User: The target is the ribosome maturation factor RimM from Bacteroidota: METIPKTDCQKVGFFRKTHGVHGEVVLEFDEQFEYSVEESDRFFVELDGLLVPFFVEKDGFRFRSSKTAIVKFDWVDDEKYAKRLIGASAYLFHTEIIDEQDENESTFEGLMLIDSKLGEIGVIDHVDDYSGNIVFTVSYRGEELLIPFHEEMLVSYSESEGTLTLNLPDGLIDA
The starting design is a 78-residue minibinder: SRFSAKEIRQRAQAAKWLSRLIEENGPSEDAVRAAENVLGFLEDALYDDDDDDDDELSEEEIKEILSRMAKMKRLLSR

The two are predicted to dock like this:
Amino acid sequence: METIPKTDCQKVGFFRKTHGVHGEVVLEFDEQFEYSVEESDRFFVELDGLLVPFFVEKDGFRFRSSKTAIVKFDWVDDEKYAKRLIGASAYLFHTEIIDEQDENESTFEGLMLIDSKLGEIGVIDHVDDYSGNIVFTVSYRGEELLIPFHEEMLVSYSESEGTLTLNLPDGLIDA
Amino acid sequence: SRFSAKEIRQRAQAAKWLSRLIEENGPSEDAVRAAENVLGFLEDALYDDDDDDDDELSEEEIKEILSRMAKMKRLLSR
């Protein structure tokens, strides 16, 4: 027998309760999978020991918190069937799990790094994530600098201007 | 438009998974419901002229999708 083997899949959460009367459900997900669940158009739902594919409607996913989202699946249109999903585990393929490294590259790579005191530093050439320790590689005055990023340093971010302004610690960059 | 090639390929893959699931475990209510959803999507997508130009499906892909739909229809009719 060959259905979708669980060994190919990662549990990302479970359905906690129904939402509203039109078939929406609340997905509670492990925080590490936040990007993965947002980017996925299809979940495998474990029902009676079998992984059954359910497809998310267009615009049918919205975060409710950092650990919960409201999901509308195709053809789950009433509260009765939505209740069938409650308590069921949600899975994605391992290949569908988005690495935090890849997401950080998408967000920060290519931005101009600006220090609040020193001004323009340089373009972020590469982003590494060492178990939640984010490090930017930036060319500054002909040398590569490794600049740790922490949310406490954040001053501003402008996608339209392509800039990231940080309040860098004194002495990190020789002025 | 209404249907991208990505969406169609995802449902074609699901048709394969659901056919195997139904063949090997019988037509549970959940599996049948999922299969009917997938089949409806694919029928709409393949008969909707508006989506021909958005993301190309090869002739070989279309034939394979139609074959999977036919198999699933047979399984659902039992």
Where does it sit?

Model: Its first two helices lie across the target's Phe44, Leu50, Pro53, Phe55 and Trp75, with charged residues nearby. All structures and binding effects here are computed, and none has been tested experimentally. Mutated residues are always the binder's, and the partners they touch are the target's.

User: Ala14 rests on Pro53 and Phe55. Would alanine 14 to leucine change predicted binding?

Model: Yes, it weakens it, and no reliable pose emerges. Leucine is probably too bulky for this close approach.

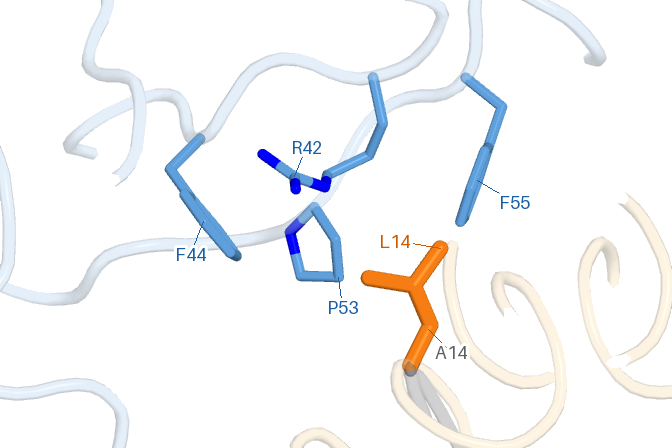
Alanine 14 to leucine near Pro53 and Phe55, with the old side chain gray, the new one orange and target residues blue. Here and below, any dashes link polar atoms that lie close in one sampled model; only those that persist from model to model count as bonds in the text.

User: Asn25 touches Leu50, and Ala34 grazes Val52 and Pro53. Say whether asparagine 25 to histidine with alanine 34 to serine hurts or helps.

Model: It helps in the model, giving a new running best. His25 keeps Leu50, Ser34 hydrogen-bonds to the Pro53 backbone and meets Trp75, and the binder's Arg20 reaches Glu2. The hydrogen bond may contribute, but neither mutation is tested alone.

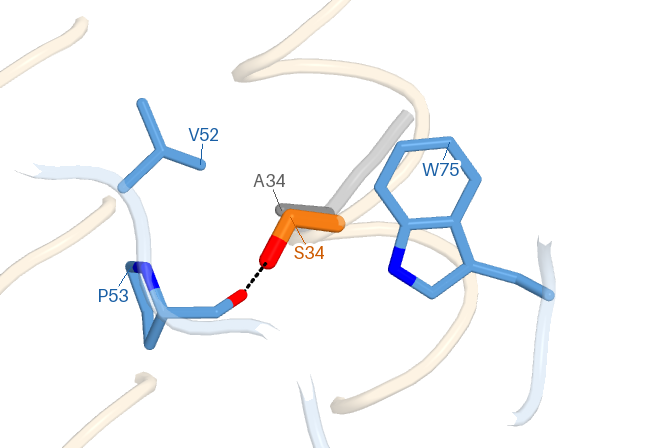
Alanine 34 to serine beside Val52, Pro53 and Trp75.

User: Gln13 and Lys16 brush Met1, and Glu29 brushes Tyr81. True or false: glutamine 13 to tyrosine, lysine 16 to arginine and glutamate 29 to histidine together favor binding.

Model: False; predicted binding is far weaker, with no dependable pose. Such light contacts don't explain the loss.

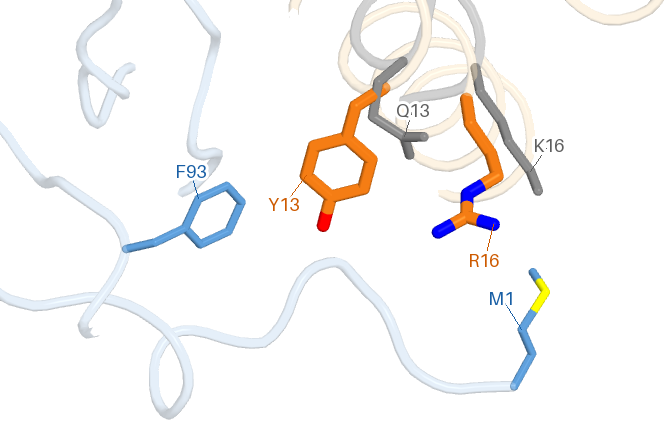
Glutamine 13 to tyrosine and lysine 16 to arginine near Met1 and Phe93.

User: Trp17 covers Met1, Ile4, Phe44 and Phe93; Leu21 touches Thr3 and Leu50; His25 touches Leu50. Does affinity rise or fall with tryptophan 17 to isoleucine, leucine 21 to valine and histidine 25 to threonine?

Model: Predicted affinity falls sharply, and the pose becomes uncertain. All three side chains shrink, probably leaving hydrophobic surface uncovered.

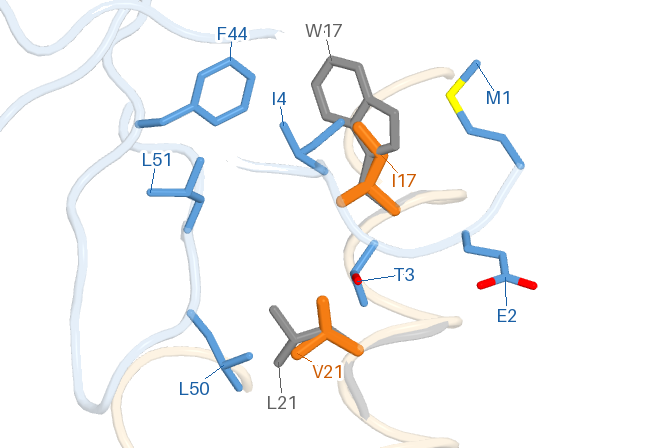
Tryptophan 17 to isoleucine and leucine 21 to valine near Ile4, Phe44 and Leu50.

User: Ala14 meets Phe55, and Leu21 meets Thr3 and Leu50. Asp30, near Asp48, touches Leu47, hydrogen-bonds to Tyr81 and forms a salt bridge with Arg84. Would alanine 14 to serine, leucine 21 to isoleucine and aspartate 30 to leucine make a difference?

Model: Yes, modelled binding is much weaker, without a convincing pose. Leucine cannot make Asp30's polar bonds, though any of the three could be responsible.

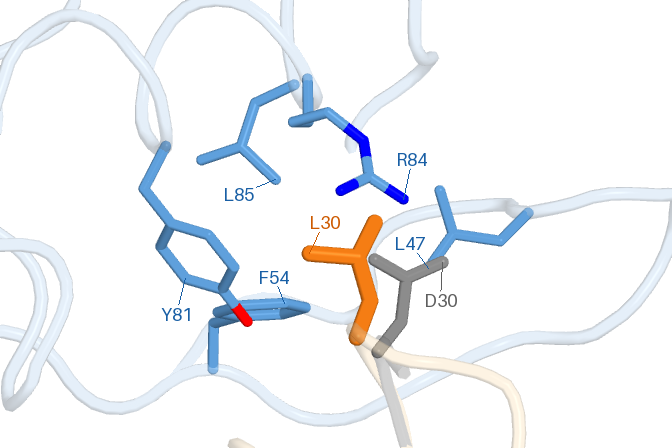
Aspartate 30 to leucine among Leu47, Tyr81 and Arg84.

User: Arg11 lies against Phe55 and pairs with Asp74. Does arginine 11 to glutamine hurt or help?

Model: It is predicted to hurt. The binder shifts pose, and Gln11 finds no lasting partner, suggesting that the salt bridge helps position the helix.

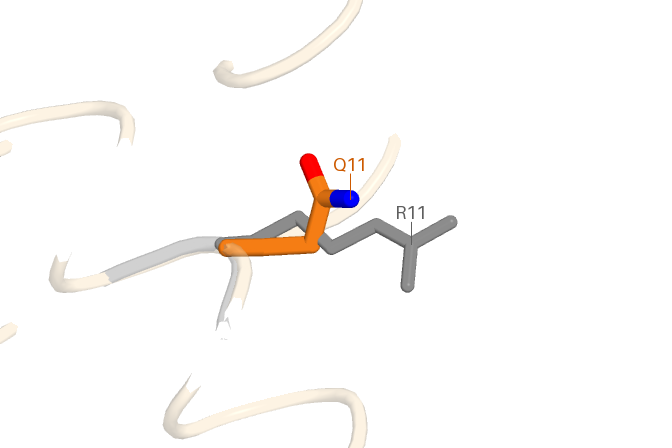
Arginine 11 to glutamine, with no target residue close enough to draw.

User: True or false: arginine 11 to leucine, at that same contact with Phe55 and Asp74, favors binding.

Model: False; the model strongly disfavors it and finds no reliable pose. Both neutral replacements fare worse, so arginine's charge and reach probably matter.

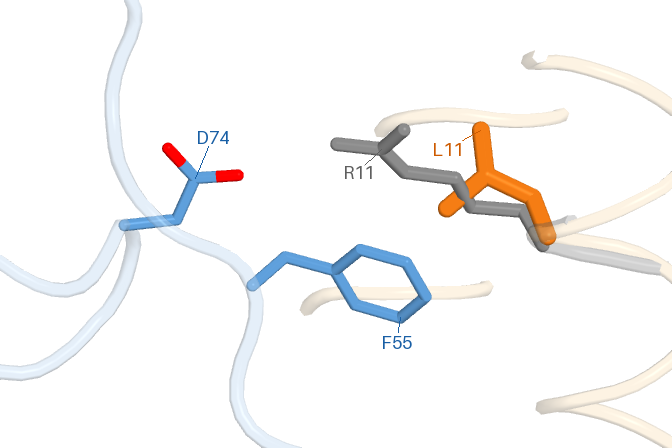
Arginine 11 to leucine near Phe55 and Asp74.

User: Arg20 touches Glu2, and Asn37 touches Trp75. Explain whether arginine 20 to histidine with asparagine 37 to arginine gains or loses affinity.

Model: It loses much of its predicted affinity, and its placement is unclear. Arginine may crowd Trp75, but the change at 20 could also matter.

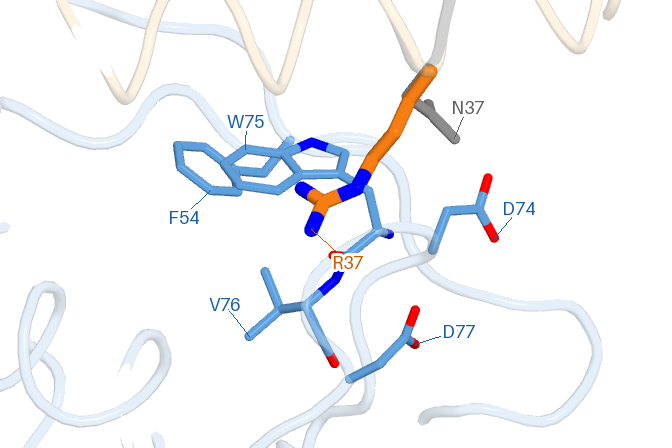
Asparagine 37 to arginine near Asp74 and Trp75.

User: Gln10 rests on Phe55. Would glutamine 10 to arginine bind any differently?

Model: Yes, more strongly in the prediction, and it becomes the running best. Arg10 keeps Phe55 and forms salt bridges with Asp41 and Glu96, which apparently outweigh repulsion from the target's Arg42. The binder's Arg20 leaves Glu2.

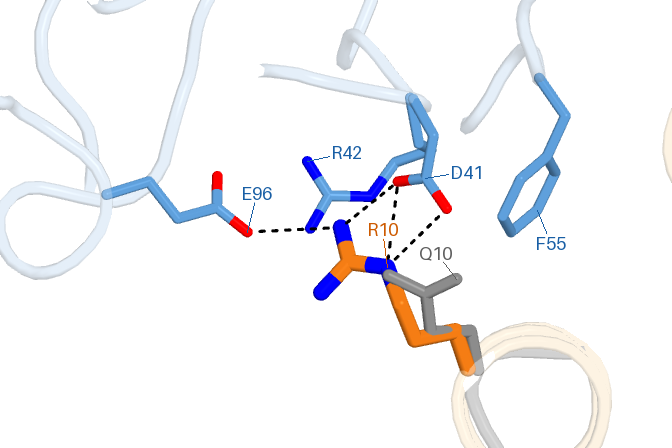
Glutamine 10 to arginine among Asp41, Arg42, Phe55 and Glu96.

User: Leu18 sits on Pro53. Say whether leucine 18 to alanine hurts or helps.

Model: It hurts predicted binding badly, leaving no trustworthy pose. A methyl group is probably too short to cover the proline ring.

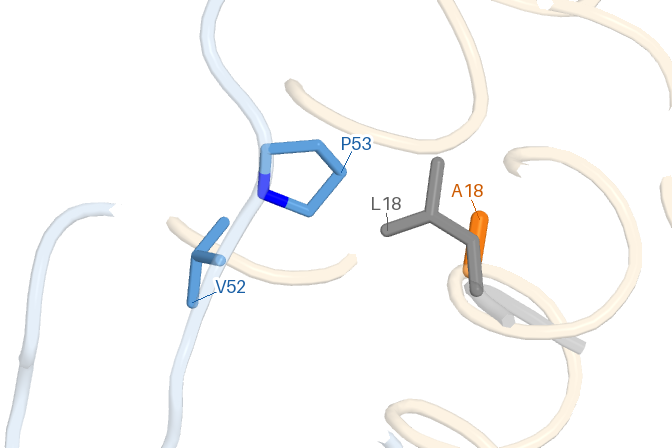
Leucine 18 to alanine beside Val52 and Pro53.

User: Arg10 pairs with Asp41 and Glu96, and Leu18 covers Pro53. True or false: arginine 10 to glutamate with leucine 18 to phenylalanine favors binding.

Model: False; computed binding drops steeply, and no clear pose remains. Glutamate would face two like charges, and phenylalanine may fit poorly too.

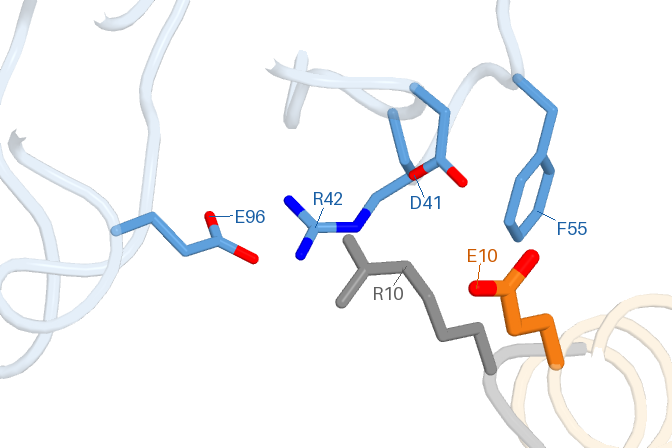
Arginine 10 to glutamate among Asp41, Arg42, Phe55 and Glu96.

User: Leu18 and Leu21 cover Pro53, Thr3 and Leu50. Is affinity gained or lost with leucine 18 to serine and leucine 21 to arginine?

Model: A great deal is lost in the model, along with any reliable pose. Polar side chains presumably suit this greasy patch poorly.

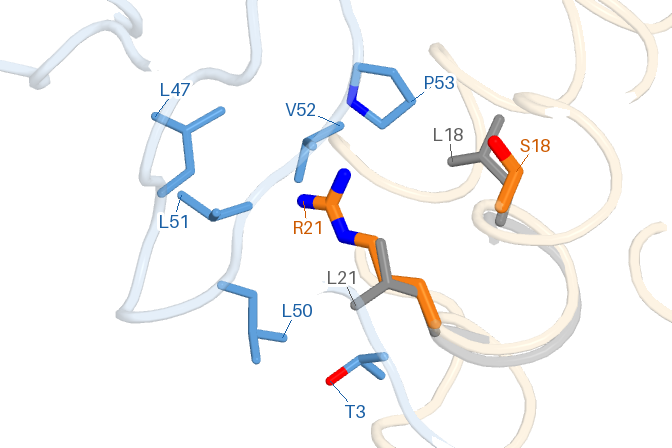
Leucine 18 to serine and leucine 21 to arginine near Leu50 and Pro53.

User: Arg10 pairs with Asp41 and Glu96, and Asp30 with Arg84. Would arginine 10 to lysine plus aspartate 30 to glutamate alter binding?

Model: Yes, it is predicted to be far weaker, with the pose unresolved. Both charges are preserved, so length or shape probably matters at one or both positions.

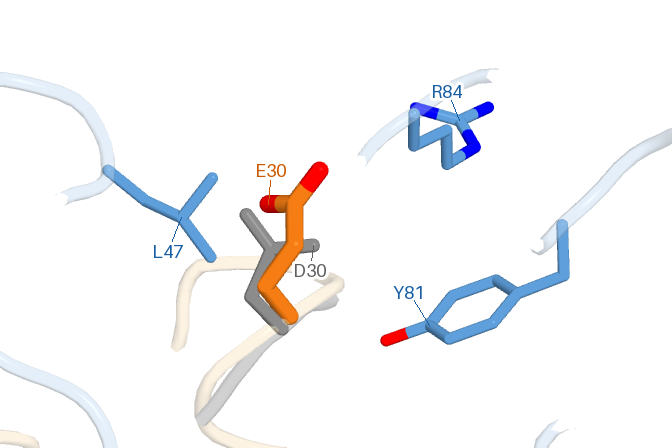
Aspartate 30 to glutamate among Leu47, Tyr81 and Arg84.

User: Asn37 leans on Trp75. Does asparagine 37 to serine hurt or help?

Model: It helps greatly in the prediction and is the new running best. Ser37 keeps Trp75 and hydrogen-bonds to Asp74, while the binder's Arg11 pairs with Asp41. The smaller side chain may let the helix settle closer.

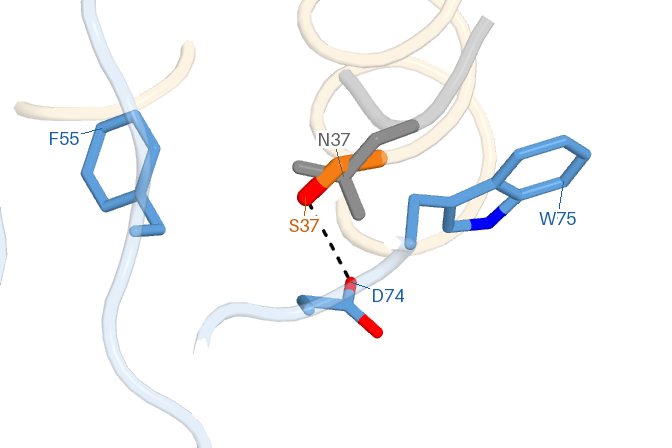
Asparagine 37 to serine near Phe55, Asp74 and Trp75.

User: Ser28, in a loop, has no regular partner. True or false: serine 28 to leucine favors binding.

Model: False; predicted binding is essentially unaffected, so Ser28 stays. Leucine only grazes Leu50, and gains and losses elsewhere seem to cancel.

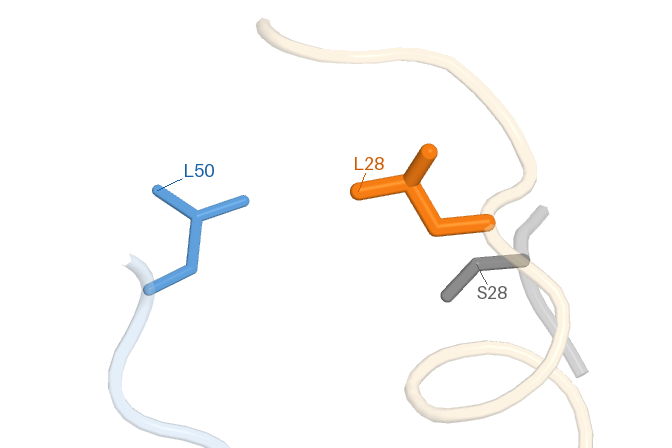
Serine 28 to leucine near Leu50.

User: Arg33 hydrogen-bonds to the Trp75 backbone and touches Tyr81. Explain whether arginine 33 to tryptophan gains or loses affinity.

Model: It loses predicted affinity. Trp33 contacts Trp75 and Tyr81, but the backbone bond disappears and the binder's Ser37 leaves Asp74. Aromatic packing apparently cannot compensate.

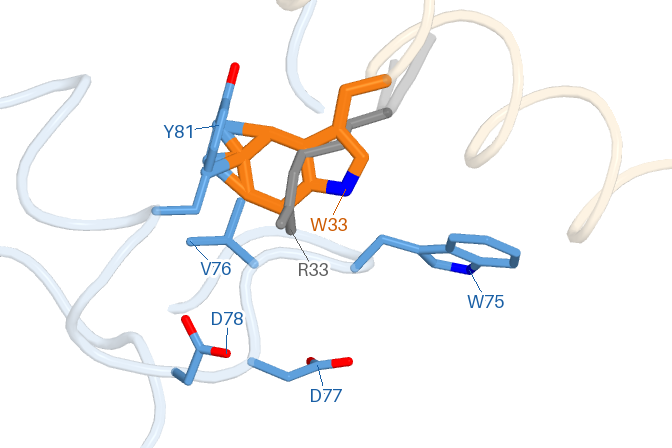
Arginine 33 to tryptophan near Trp75 and Tyr81.

User: Gly40, Lys63 and Lys71 make no sustained contact. Would glycine 40 to alanine, lysine 63 to alanine and lysine 71 to arginine change binding?

Model: Yes, modelled binding is stronger, and all three enter the running best. Only Ala40 reaches the target, at Trp75, and alanine may also steady the helix, though its share isn't isolated. The binder's Arg11 regains Asp74, while Ser37 loses its hydrogen bond there.

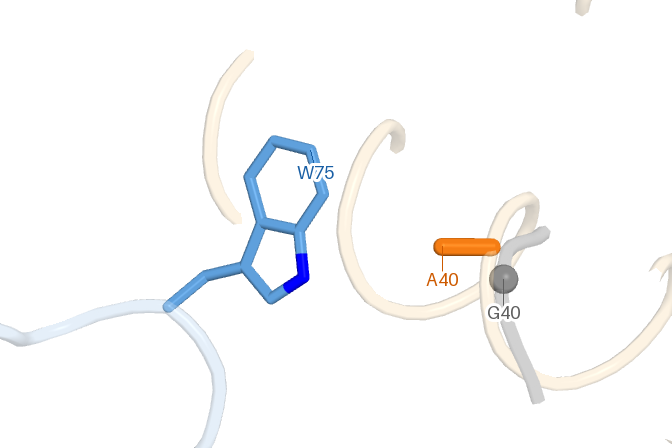
Glycine 40 to alanine beside Trp75.

User: Arg2 skims Lys58, and Asp30 engages Leu47, Tyr81 and Arg84. Say whether arginine 2 to phenylalanine with aspartate 30 to asparagine hurts or helps.

Model: It hurts predicted binding severely. Phe2 has no stable partner, and Asn30 keeps Leu47 and Tyr81 but loses Arg84, which pairs with the binder's Glu29 instead. The missing charge is a plausible cause, though two residues change.

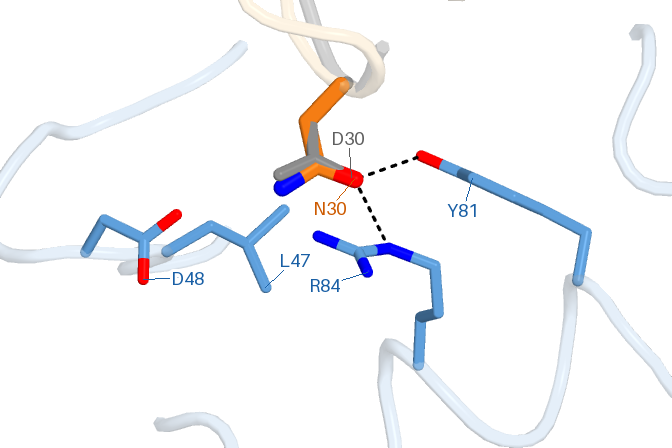
Aspartate 30 to asparagine among Leu47, Asp48, Tyr81 and Arg84.

User: Which design is best overall?

Model: The one carrying Arg10, His25, Ser34, Ser37, Ala40, Ala63 and Arg71, which has a confidently modelled interface and is predicted to bind far better than the start: SRFSAKEIRRRAQAAKWLSRLIEEHGPSEDAVRSAESVLAFLEDALYDDDDDDDDELSEEEIAEILSRMARMKRLLSR

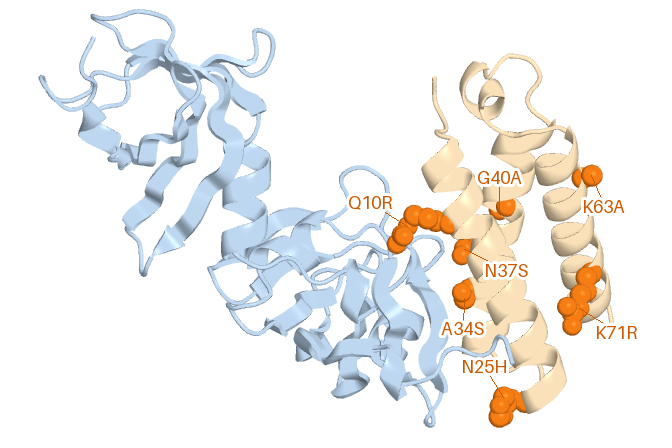
The final complex, with the target pale blue, the binder pale orange and changed side chains as orange spheres.

User: What does this target want from a binder?

Model: On the first helix, the predictions favor arginines at 10 and 11, facing the target's Asp41, Glu96 and Asp74. They favor a small Ala14 against Phe55, then hydrophobic Trp17, Leu18 and Leu21 over the target's Ile4, Phe44, Phe93, Pro53 and Leu50.

On the second helix, they favor Asp30 for the target's Tyr81 and Arg84, Arg33 for the Trp75 backbone, and small residues at 34, 37 and 40 around Pro53 and Trp75. Serine 37 gives the largest predicted gain from a single mutation.

They disfavor bulk at 14, neutral replacements at 11, shortening Leu18 and tryptophan at 33. Replacing Trp17, Leu21 or Asp30 also looks risky, although that evidence comes only from combined mutations.